Side-chain replacements in a nanobody against an LSM domain protein

A phenylalanine on one strand of the target, an LSM domain protein, meets all three binding loops (CDRs) of the starting nanobody. Every structure and binding effect described here is computed, not measured.

Target sequence: MTYDEVKRFLHKKIIVTDIDGNRIKGIFTNTVSEYDTSSGKEEIELDAGKVFYGIPLDEIKDIIEIK

Starting nanobody: QVQLQESGGGLVAAGGSLRLSCAASGNLSRFRFVGWYRQAPGKERELVASISIGGTIVYADSVKGRFTISRDNAKNTVYLAMASLKPEDTAVYYCAAILRDKHVVPLYDEGAYDYWGQGTQVTVSS

The predicted pose of the binder on its target:
């Protein structure tokens, strides 16, 4: 996905489906620019409670807002 | 390699305030998370507060509303402002960091942290 496609989900509870079909539930808390990631790609930060995820945008297949 | 150096600990009366500093030996942008753990006598280390490279902030429930984590990227320093201190806050406070190449971050697992400071003592007298 692109930044323009994901930005409307910022601060929402979401389910991310990655390109491998994994589904990750959490709160979309921030974006990270490509200059600040080890991947060299823009990422989202996802707060799943005990675990936090940094997910590159090009590894995101789909996002569904919960509630 | 990477060094984290804490400062600002000390003795303070209950209800008082302290500000801890954690100076990193390099750019903070190398860390996915930088934050603070504490260990009271006879207890396990516990997460106090952490801030992500993207600016996401996490607090332990026991410190919410009293402690504030912040960072100054120009100084490569992370701060913990502690207000309304209680005797229960007495502990050694450790700065700890997780490298930015980690995409899955178990924040509450001290084994996930790549670098630790030596600790600074905070003692809150009743």
């Amino acid at each position: 996905m692109t930044y323009d496609e994901v930005k409307r989900f910022l601060h929402k509870k979401i389910i991310v489906t990655d390109i491998d079909g994994n589904r990750i539930k959490g709160i979309f808390t921030n974006t990270v620019s490509e200059y600040d990631t080890s991947s060299g790609k823009e990422e989202i930060e996802l707060d799943a409670g005990k675990v936090f995820y940094g997910i590159p945008l090009d590894e995101i297949k789909d996002i569904i807002e919960i509630k | 390699q990477v060094q984290l150096q804490e400062s600002g600990g000390g003795l303070v009366a209950a209800g008082g305030s302290l500000r801890l500093s954690c100076a990193a030996s390099g750019n903070l942008s190398r860390f996915r998370f930088v934050g603070w753990y504490r260990q009271a006598p006879g207890k396990e280390r516990e997460l106090v507060a952490s801030i992500s490279i993207g600016g996401t902030i996490v607090y332990a429930d026991s410190v919410k509303g009293r402690f504030t984590i912040s960072r100054d990227n120009a100084k490569n320093t992370v701060y913990l402002a502690m207000a309304s201190l209680k005797p229960e806050d007495t502990a050694v406070y450790y700065c700890a960091a997780i490298l930015r190449d980690k995409h899955v971050v178990p924040l509450y697992d001290e084994g996930a942290y790549d670098y630790w400071g030596q600790g600074t003592q905070v003692t809150v007298s009743s």

Numbering runs sequentially along each chain, without an antibody scheme. The phenylalanine is target Phe52, and the site also includes the acidic target residues Asp36, Glu43 and Glu45. All replacements are in the nanobody. Each candidate is made from and compared with the parent sequence, the best design so far, and its replacements are kept only where stated.

Problem. Val104 in CDR3 rests against target Tyr53. Would Val104Tyr tighten or loosen the predicted grip on the target?

Solution. Loosen it. The tyrosine keeps that contact and also reaches target Val51, so the contacts do not explain the loss.

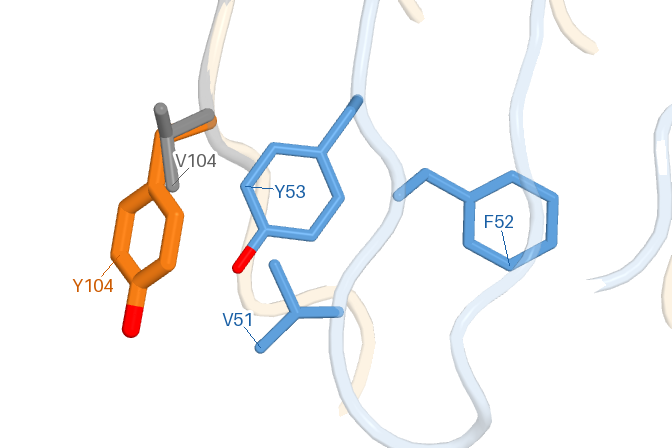
Val104Tyr near target Val51, Phe52 and Tyr53, with the old side chain gray, the new one orange and target residues blue. Here and below, any dashes link polar atoms that lie close in one sampled model; a bond that most other predictions lack is treated as absent in the text.

Problem. Thr56 in CDR2 hydrogen-bonds to target Thr29, Asn30 and Glu45 and lies against Thr29 and Phe52. Asp101 in CDR3 grazes target Ser38. Classify predicted binding after Thr56Val/Asp101Glu as increased, decreased or unchanged.

Solution. Decreased. Glu101 settles against Ser38, while Val56 keeps the packing without the hydrogen bonds. The missing hydroxyl is a likely cause, though the replacements are not separated.

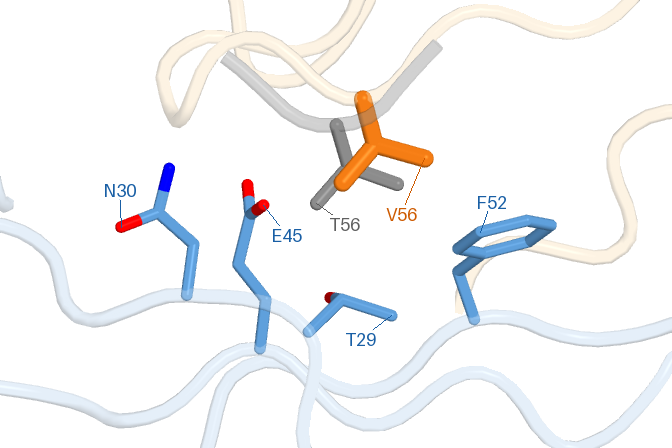
Thr56Val near target Thr29, Asn30, Glu45 and Phe52.

Problem. Val105 in CDR3 lies against target Phe52, and their backbones are hydrogen-bonded. Does Val105Phe compromise predicted recognition of the target?

Solution. No, recognition improves, and this becomes the parent sequence. Phe105 keeps both interactions, and its ring probably covers Phe52 better. Elsewhere, nanobody Arg100 gains hydrogen bonds to target Tyr35 and Ser38, while CDR2 loses some to target Thr29 and Glu45.

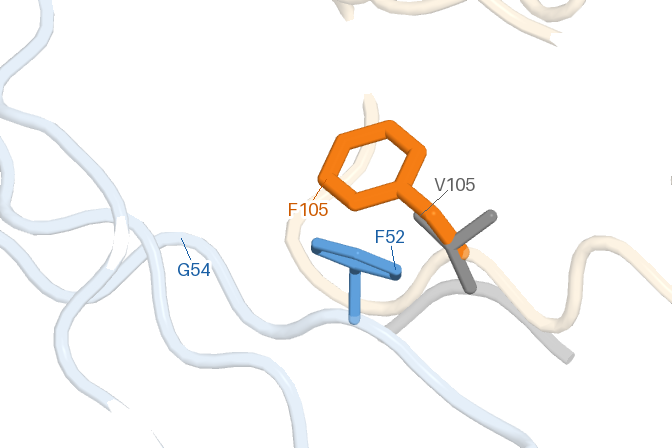
Val105Phe near target Phe52 and Gly54.

Problem. Arg32 in CDR1 touches target Val32 and forms a salt bridge with Glu43. Arg100 in CDR3 lies against target Asp36 and hydrogen-bonds to Tyr35 and Ser38. Would Arg32Tyr/Arg100Thr tighten or loosen the modelled grip?

Solution. Loosen it. Tyr32 rests on target Glu45 instead, and Thr100 keeps only its backbone bond to Ser38. Removing positive charge from beside an acidic surface plausibly hurts.

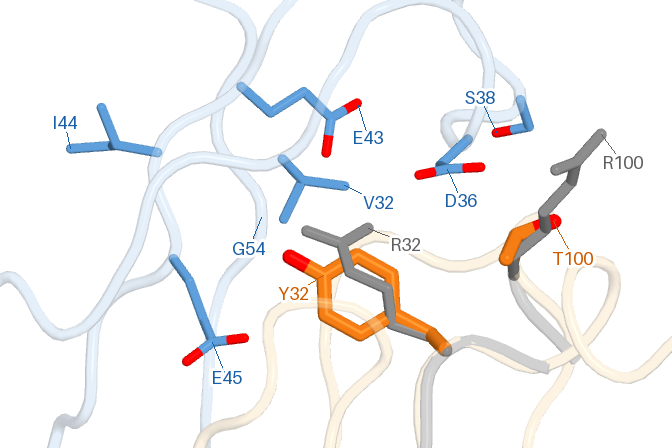
Arg32Tyr/Arg100Thr near target Val32, Asp36, Ser38, Glu43 and Glu45.

Problem. Ile53 in CDR2 sits against target Val32 and Asp36. Classify the predicted effect of Ile53Arg on binding.

Solution. Greatly decreased. Arginine makes a salt bridge with Asp36 but leaves Val32. The charge pair apparently cannot make up for the fit of a branched, nonpolar side chain.

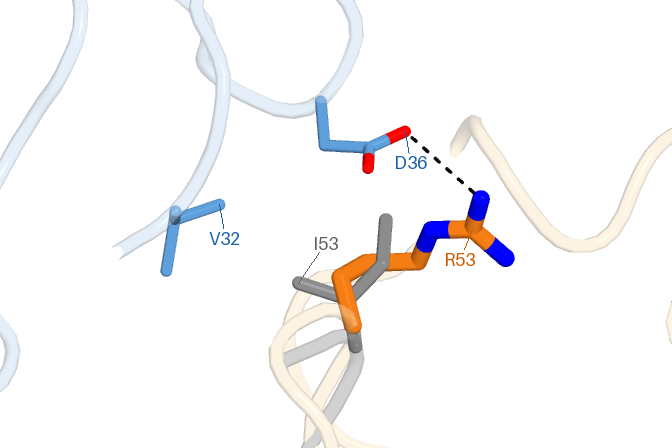
Ile53Arg near target Val32 and Asp36.

Problem. Ser52 in CDR2 hydrogen-bonds to target Glu45. Does Ser52Tyr compromise predicted recognition?

Solution. Yes, severely. The candidate has no reliably modelled position on the target. The ring is probably too large for a space where serine's short hydroxyl arm reaches the carboxylate.

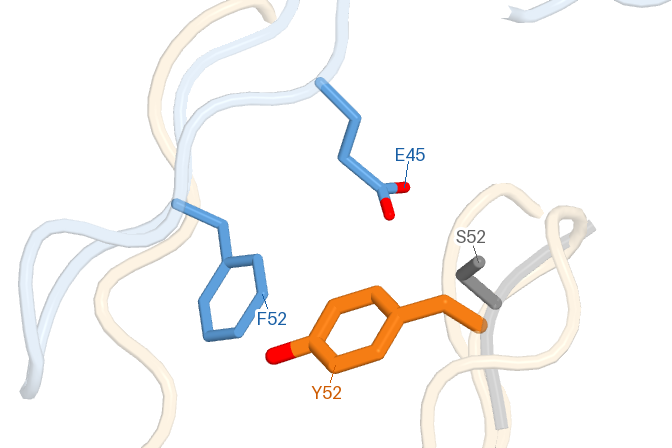
Ser52Tyr near target Glu45 and Phe52.

Problem. Ser29 in CDR1 brushes target Asp36, and the backbone of Gly54 in CDR2 hydrogen-bonds to target Asn30. Would Ser29Asn/Gly54Ser tighten or loosen the predicted grip?

Solution. Tighten it, and both replacements enter the parent sequence. Asn29 still only brushes Asp36. Ser54 keeps the backbone bond, presses against Asn30 and hydrogen-bonds to target Glu45, making it the likelier contributor, although neither is tested alone.

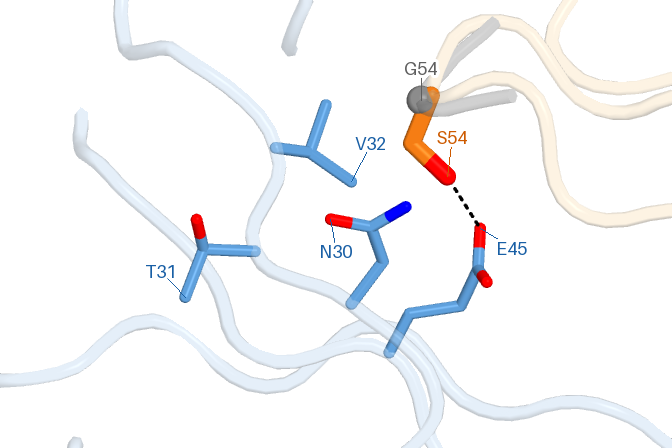
Gly54Ser near target Asn30, Thr31, Val32 and Glu45.

Problem. Pro106 in CDR3 makes only glancing contact with target Lys50 and Val51. Is binding after Pro106Ile predicted to be increased, decreased or unchanged?

Solution. Sharply decreased. Isoleucine touches those residues just as lightly, so contacts offer no explanation. Proline's rigid ring may hold the loop in shape for backbone pairing on either side.

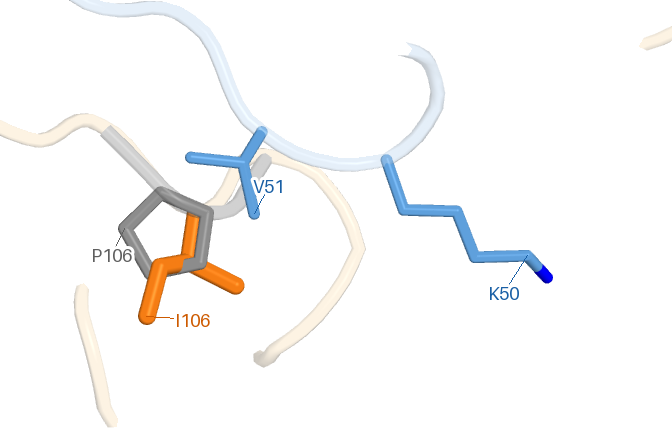
Pro106Ile near target Lys50 and Val51.

Problem. Val58 in CDR2 and Leu107 in CDR3 both lean on target Phe52, and Leu107 pairs its backbone with target Lys50. Does Val58Asn/Leu107Met compromise modelled recognition?

Solution. Yes, badly, and no dependable complex emerges. A polar amide and a more flexible chain may both suit the aromatic ring poorly, but their effects cannot be told apart.

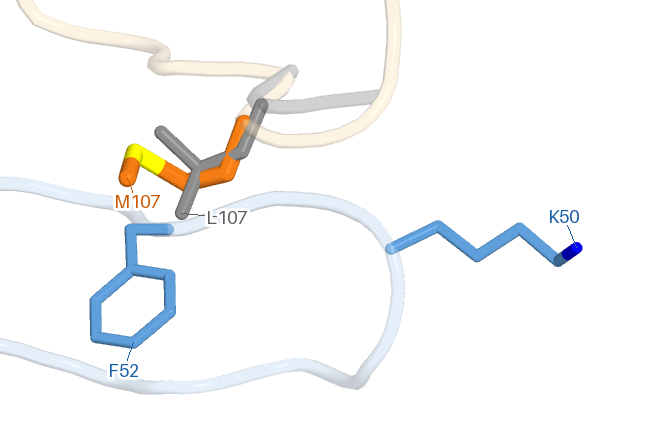
Leu107Met near target Lys50 and Phe52.

Problem. Phe105 in CDR3 covers target Phe52 and bonds to its backbone. Would Phe105Val tighten or loosen the predicted grip of the present parent sequence?

Solution. Loosen it. Valine keeps both interactions, but nanobody Thr56 slips off Phe52 and Arg100 loses its bond to target Tyr35. The larger ring again seems to seat the loops better.

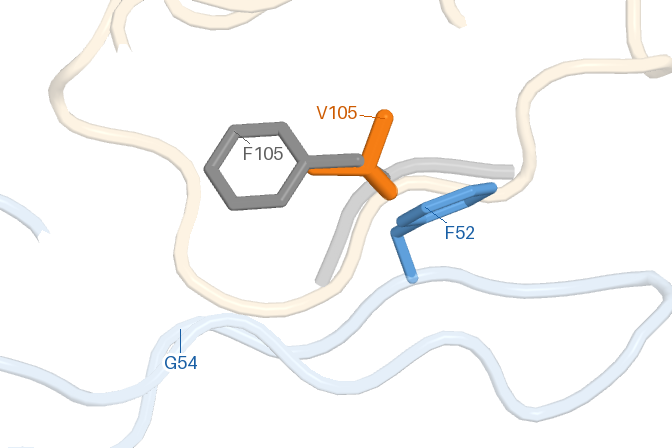
Phe105Val near target Phe52 and Gly54.

Problem. Thr56 in CDR2 now hydrogen-bonds to target Glu45 while touching Thr29 and Phe52. Classify the predicted effect of Thr56Leu on binding.

Solution. Greatly decreased. Leucine retains the packing, but both it and nanobody Ser52 lack a bond to Glu45. Although nanobody Arg32 gains a salt bridge there, this carboxylate appears to need its small hydroxyl partners.

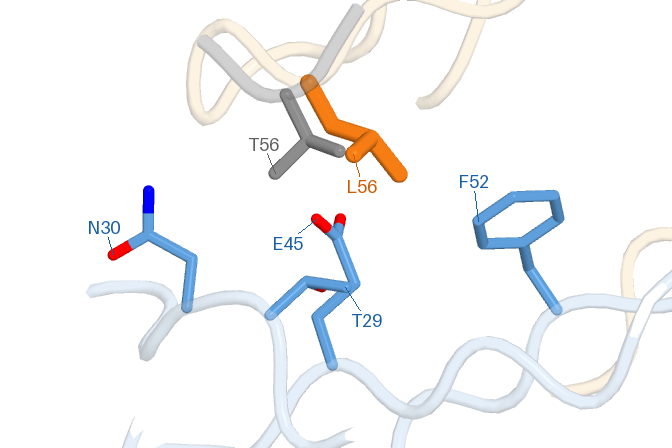
Thr56Leu near target Thr29, Asn30, Glu45 and Phe52.

Problem. Thr56 in CDR2 bonds to target Glu45, and both it and Phe105 in CDR3 contact target Phe52. Does Thr56His/Phe105Met compromise predicted recognition?

Solution. Yes, severely. Both new residues touch Phe52, and methionine also reaches target Tyr53. However, nanobody positions 52 and 56 lose their bonds to Glu45, and Val58 leaves Phe52. Histidine may crowd CDR2, though methionine could share the blame.

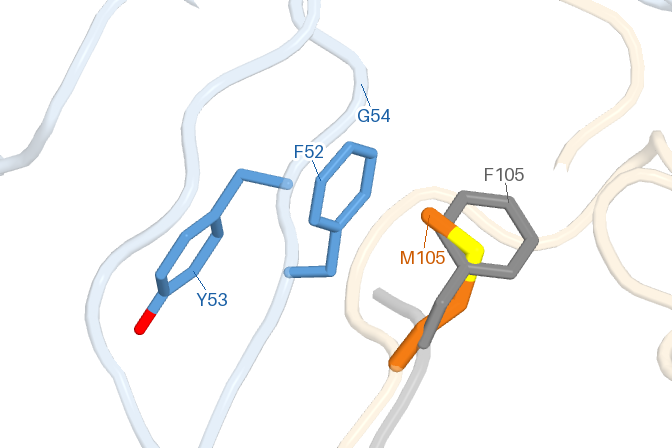
Phe105Met near target Phe52, Tyr53 and Gly54.

Problem. Phe105 in CDR3 meets target Phe52 through both ring and backbone. Would Phe105Leu tighten or loosen the modelled grip?

Solution. Loosen it. Leucine keeps the packing and backbone bond, while nanobody Arg100 loses its bond to target Ser38. Taken with valine, this suggests that an aromatic face matters beyond hydrophobicity alone.

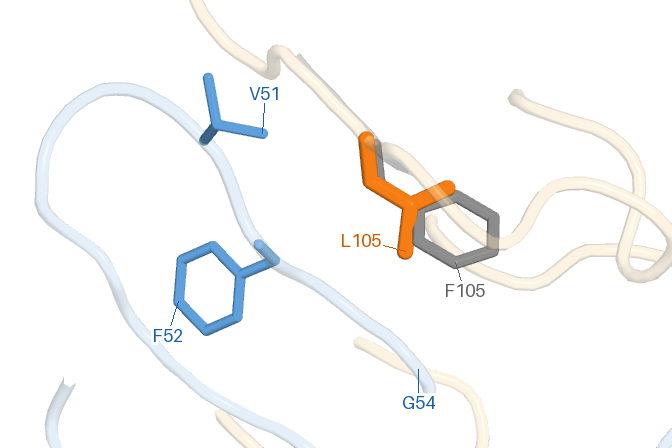
Phe105Leu near target Val51, Phe52 and Gly54.

Problem. Arg32 in CDR1 contacts target Val32 and Glu43, while Ser54 in CDR2 bonds to target Asn30 and Glu45. Classify predicted binding after Arg32Gly/Ser54Lys.

Solution. Sharply decreased. Gly32 makes no lasting contact, and Lys54 lies along target Asn30, Thr31 and Val32 without serine's hydrogen bonds. Losing either the Glu43 salt bridge or those bonds could be responsible.

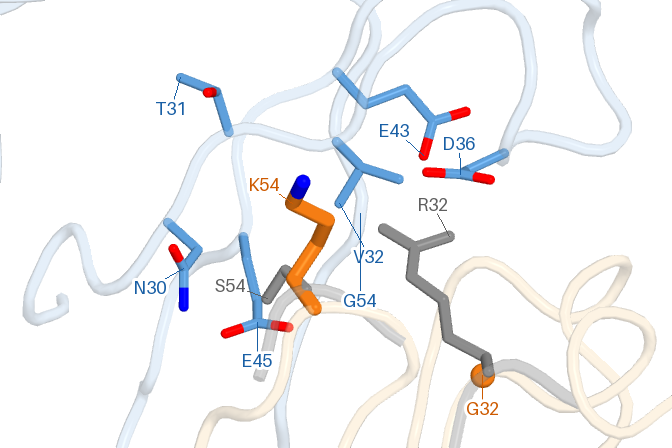
Arg32Gly/Ser54Lys near target Asn30, Thr31, Val32, Glu43 and Glu45.

Problem. Phe33 in CDR1 and Leu107 in CDR3 both adjoin target Phe52, with Leu107 also backbone-bonded to target Lys50. Does Phe33Tyr/Leu107Phe compromise predicted recognition?

Solution. Yes, heavily, and the nanobody's placement becomes uncertain. Both replacements add bulk, so either may overfill the space around Phe52.

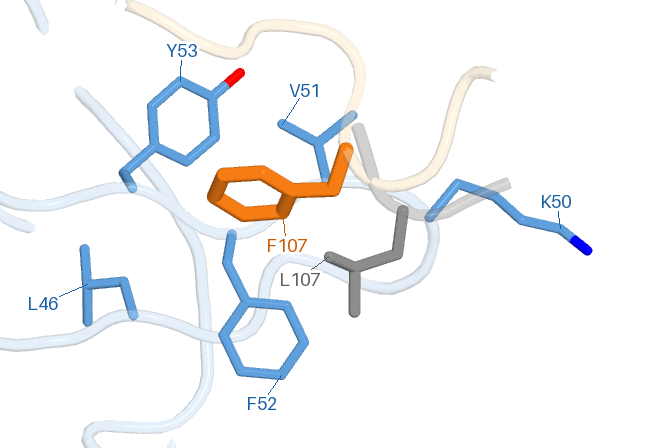
Leu107Phe, with the candidate laid onto the earlier design's pose, near target Leu46, Lys50, Val51, Phe52 and Tyr53.

Problem. Thr56 in CDR2 touches target Thr29, Glu45 and Phe52, while Pro106 in CDR3 skims target Lys50 and Val51. Would Thr56Gly/Pro106Val tighten or loosen the predicted grip?

Solution. Loosen it greatly, leaving no trustworthy binding arrangement. The hydroxyl and the rigid ring disappear together. Single replacements at each position also fare badly, so both probably contribute.

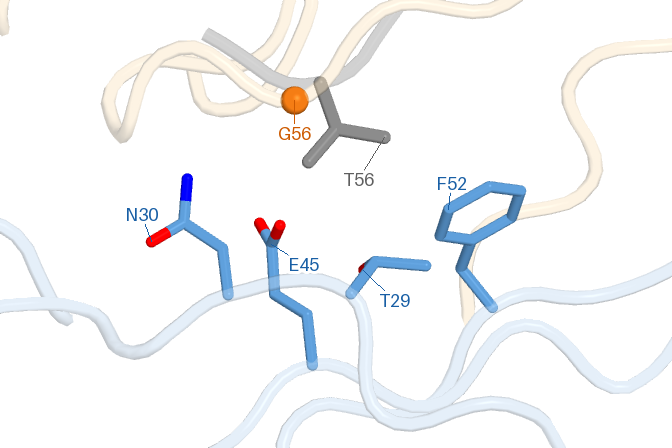
Thr56Gly near target Thr29, Asn30, Glu45 and Phe52.

Problem. Arg32 in CDR1 touches target Val32 and pairs with Glu43, and Tyr108 in CDR3 rests on target Lys50. Classify the predicted effect of Arg32Asn/Tyr108Met on binding.

Solution. Greatly decreased. Asn32 only grazes target Glu45, and Met108 finds no stable partner. Asparagine lacks arginine's reach and charge, and methionine lacks a flat face for the lysine chain; either could matter.

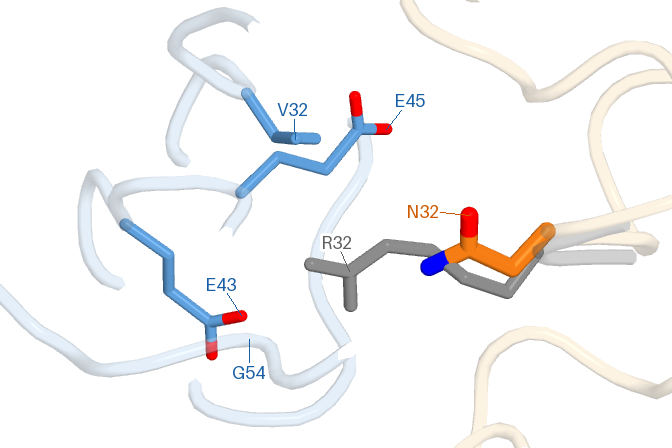
Arg32Asn near target Val32, Glu43 and Glu45.

Problem. Ile53 in CDR2 now rests on target Asp36. Does Ile53Lys compromise predicted recognition?

Solution. Yes, severely. Lysine forms a salt bridge with Asp36, while nanobody Arg100 loses its bond to target Ser38 and His103 gains one. As with arginine, a long, charged chain seems a poor substitute for compact isoleucine, even beside an acid.

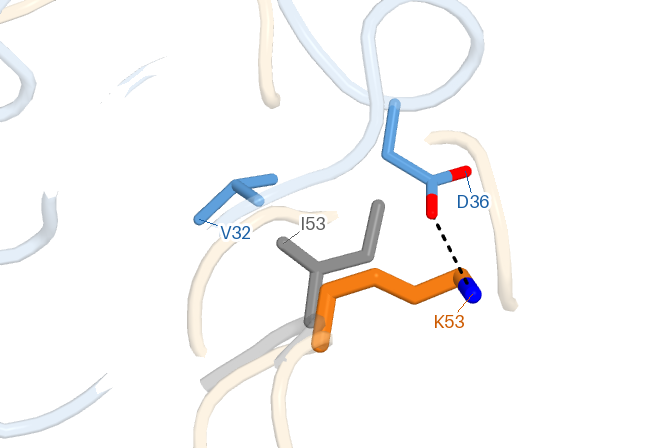
Ile53Lys near target Val32 and Asp36.

Problem. Ser54 in CDR2 bonds to target Asn30 and Glu45. His103 in CDR3 pairs its backbone with target Gly54. Would Ser54Pro/His103Arg tighten or loosen the predicted grip?

Solution. Tighten it, and both are kept. Pro54 gives up the Glu45 bond but retains the backbone bond and nestles against target Asn30 and Val32. Arg103 keeps its backbone pairing, lies on target Pro56 and forms a salt bridge with Glu59 in a helix. Nanobody Asn29 and Thr56 gain hydrogen bonds to target Asp36 and Asn30, respectively. The new charge pair, a stiffer CDR2, or both may explain the gain.

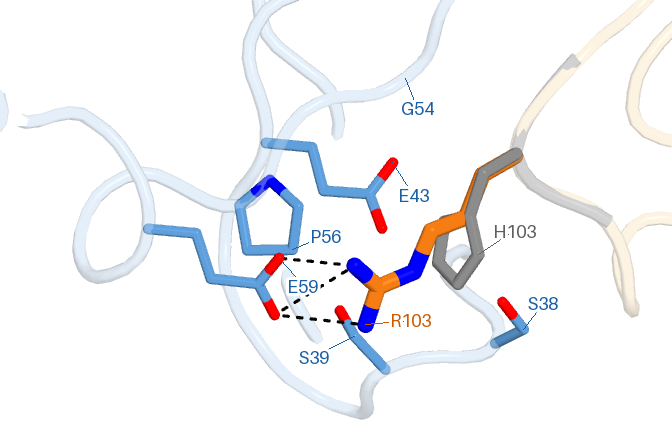
His103Arg near target Glu43, Gly54, Pro56 and Glu59.

This candidate is the best overall. It differs from the start by Ser29Asn/Gly54Pro/His103Arg/Val105Phe, and is predicted to bind far better, with a confidently modelled interface.

Final nanobody: QVQLQESGGGLVAAGGSLRLSCAASGNLNRFRFVGWYRQAPGKERELVASISIPGTIVYADSVKGRFTISRDNAKNTVYLAMASLKPEDTAVYYCAAILRDKRVFPLYDEGAYDYWGQGTQVTVSS

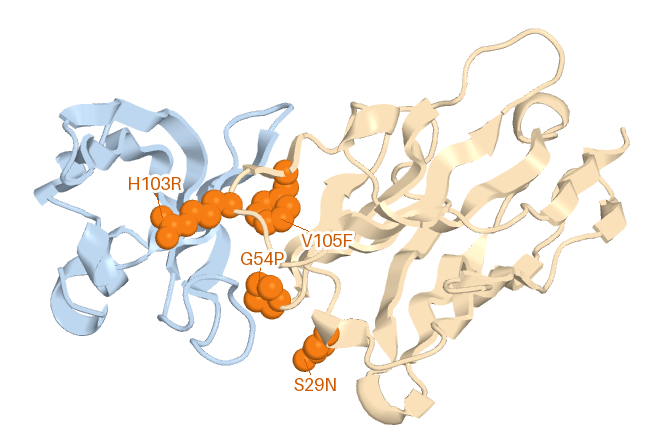
The final complex, with the target pale blue, the nanobody pale orange and side chains that differ from the start as orange spheres.

The predictions favor a binder that pairs its backbone with target Lys50, Phe52 and Gly54 and surrounds Phe52 with closely fitted nonpolar side chains. In this nanobody, those are Phe33, Val58, Leu107 and Phe105, whose ring outperforms valine and leucine. Val104 and Tyr108 flank them, and Pro106 probably maintains the loop's shape.

On the acidic side, the predictions favor the small hydroxyls of nanobody Ser52 and Thr56 at target Glu45, and arginines at nanobody positions 32, 100 and 103 facing target Glu43, Asp36 and Glu59. Serine or proline suits nanobody position 54, beside target Asn30. The evidence for these arginines and for position 54 comes from paired replacements.

The predictions weigh against bulk at nanobody positions 52, 56 and 104, loss of the Thr56 hydroxyl or the Pro106 ring, and arginine or lysine in place of Ile53, even when it brings a new salt bridge.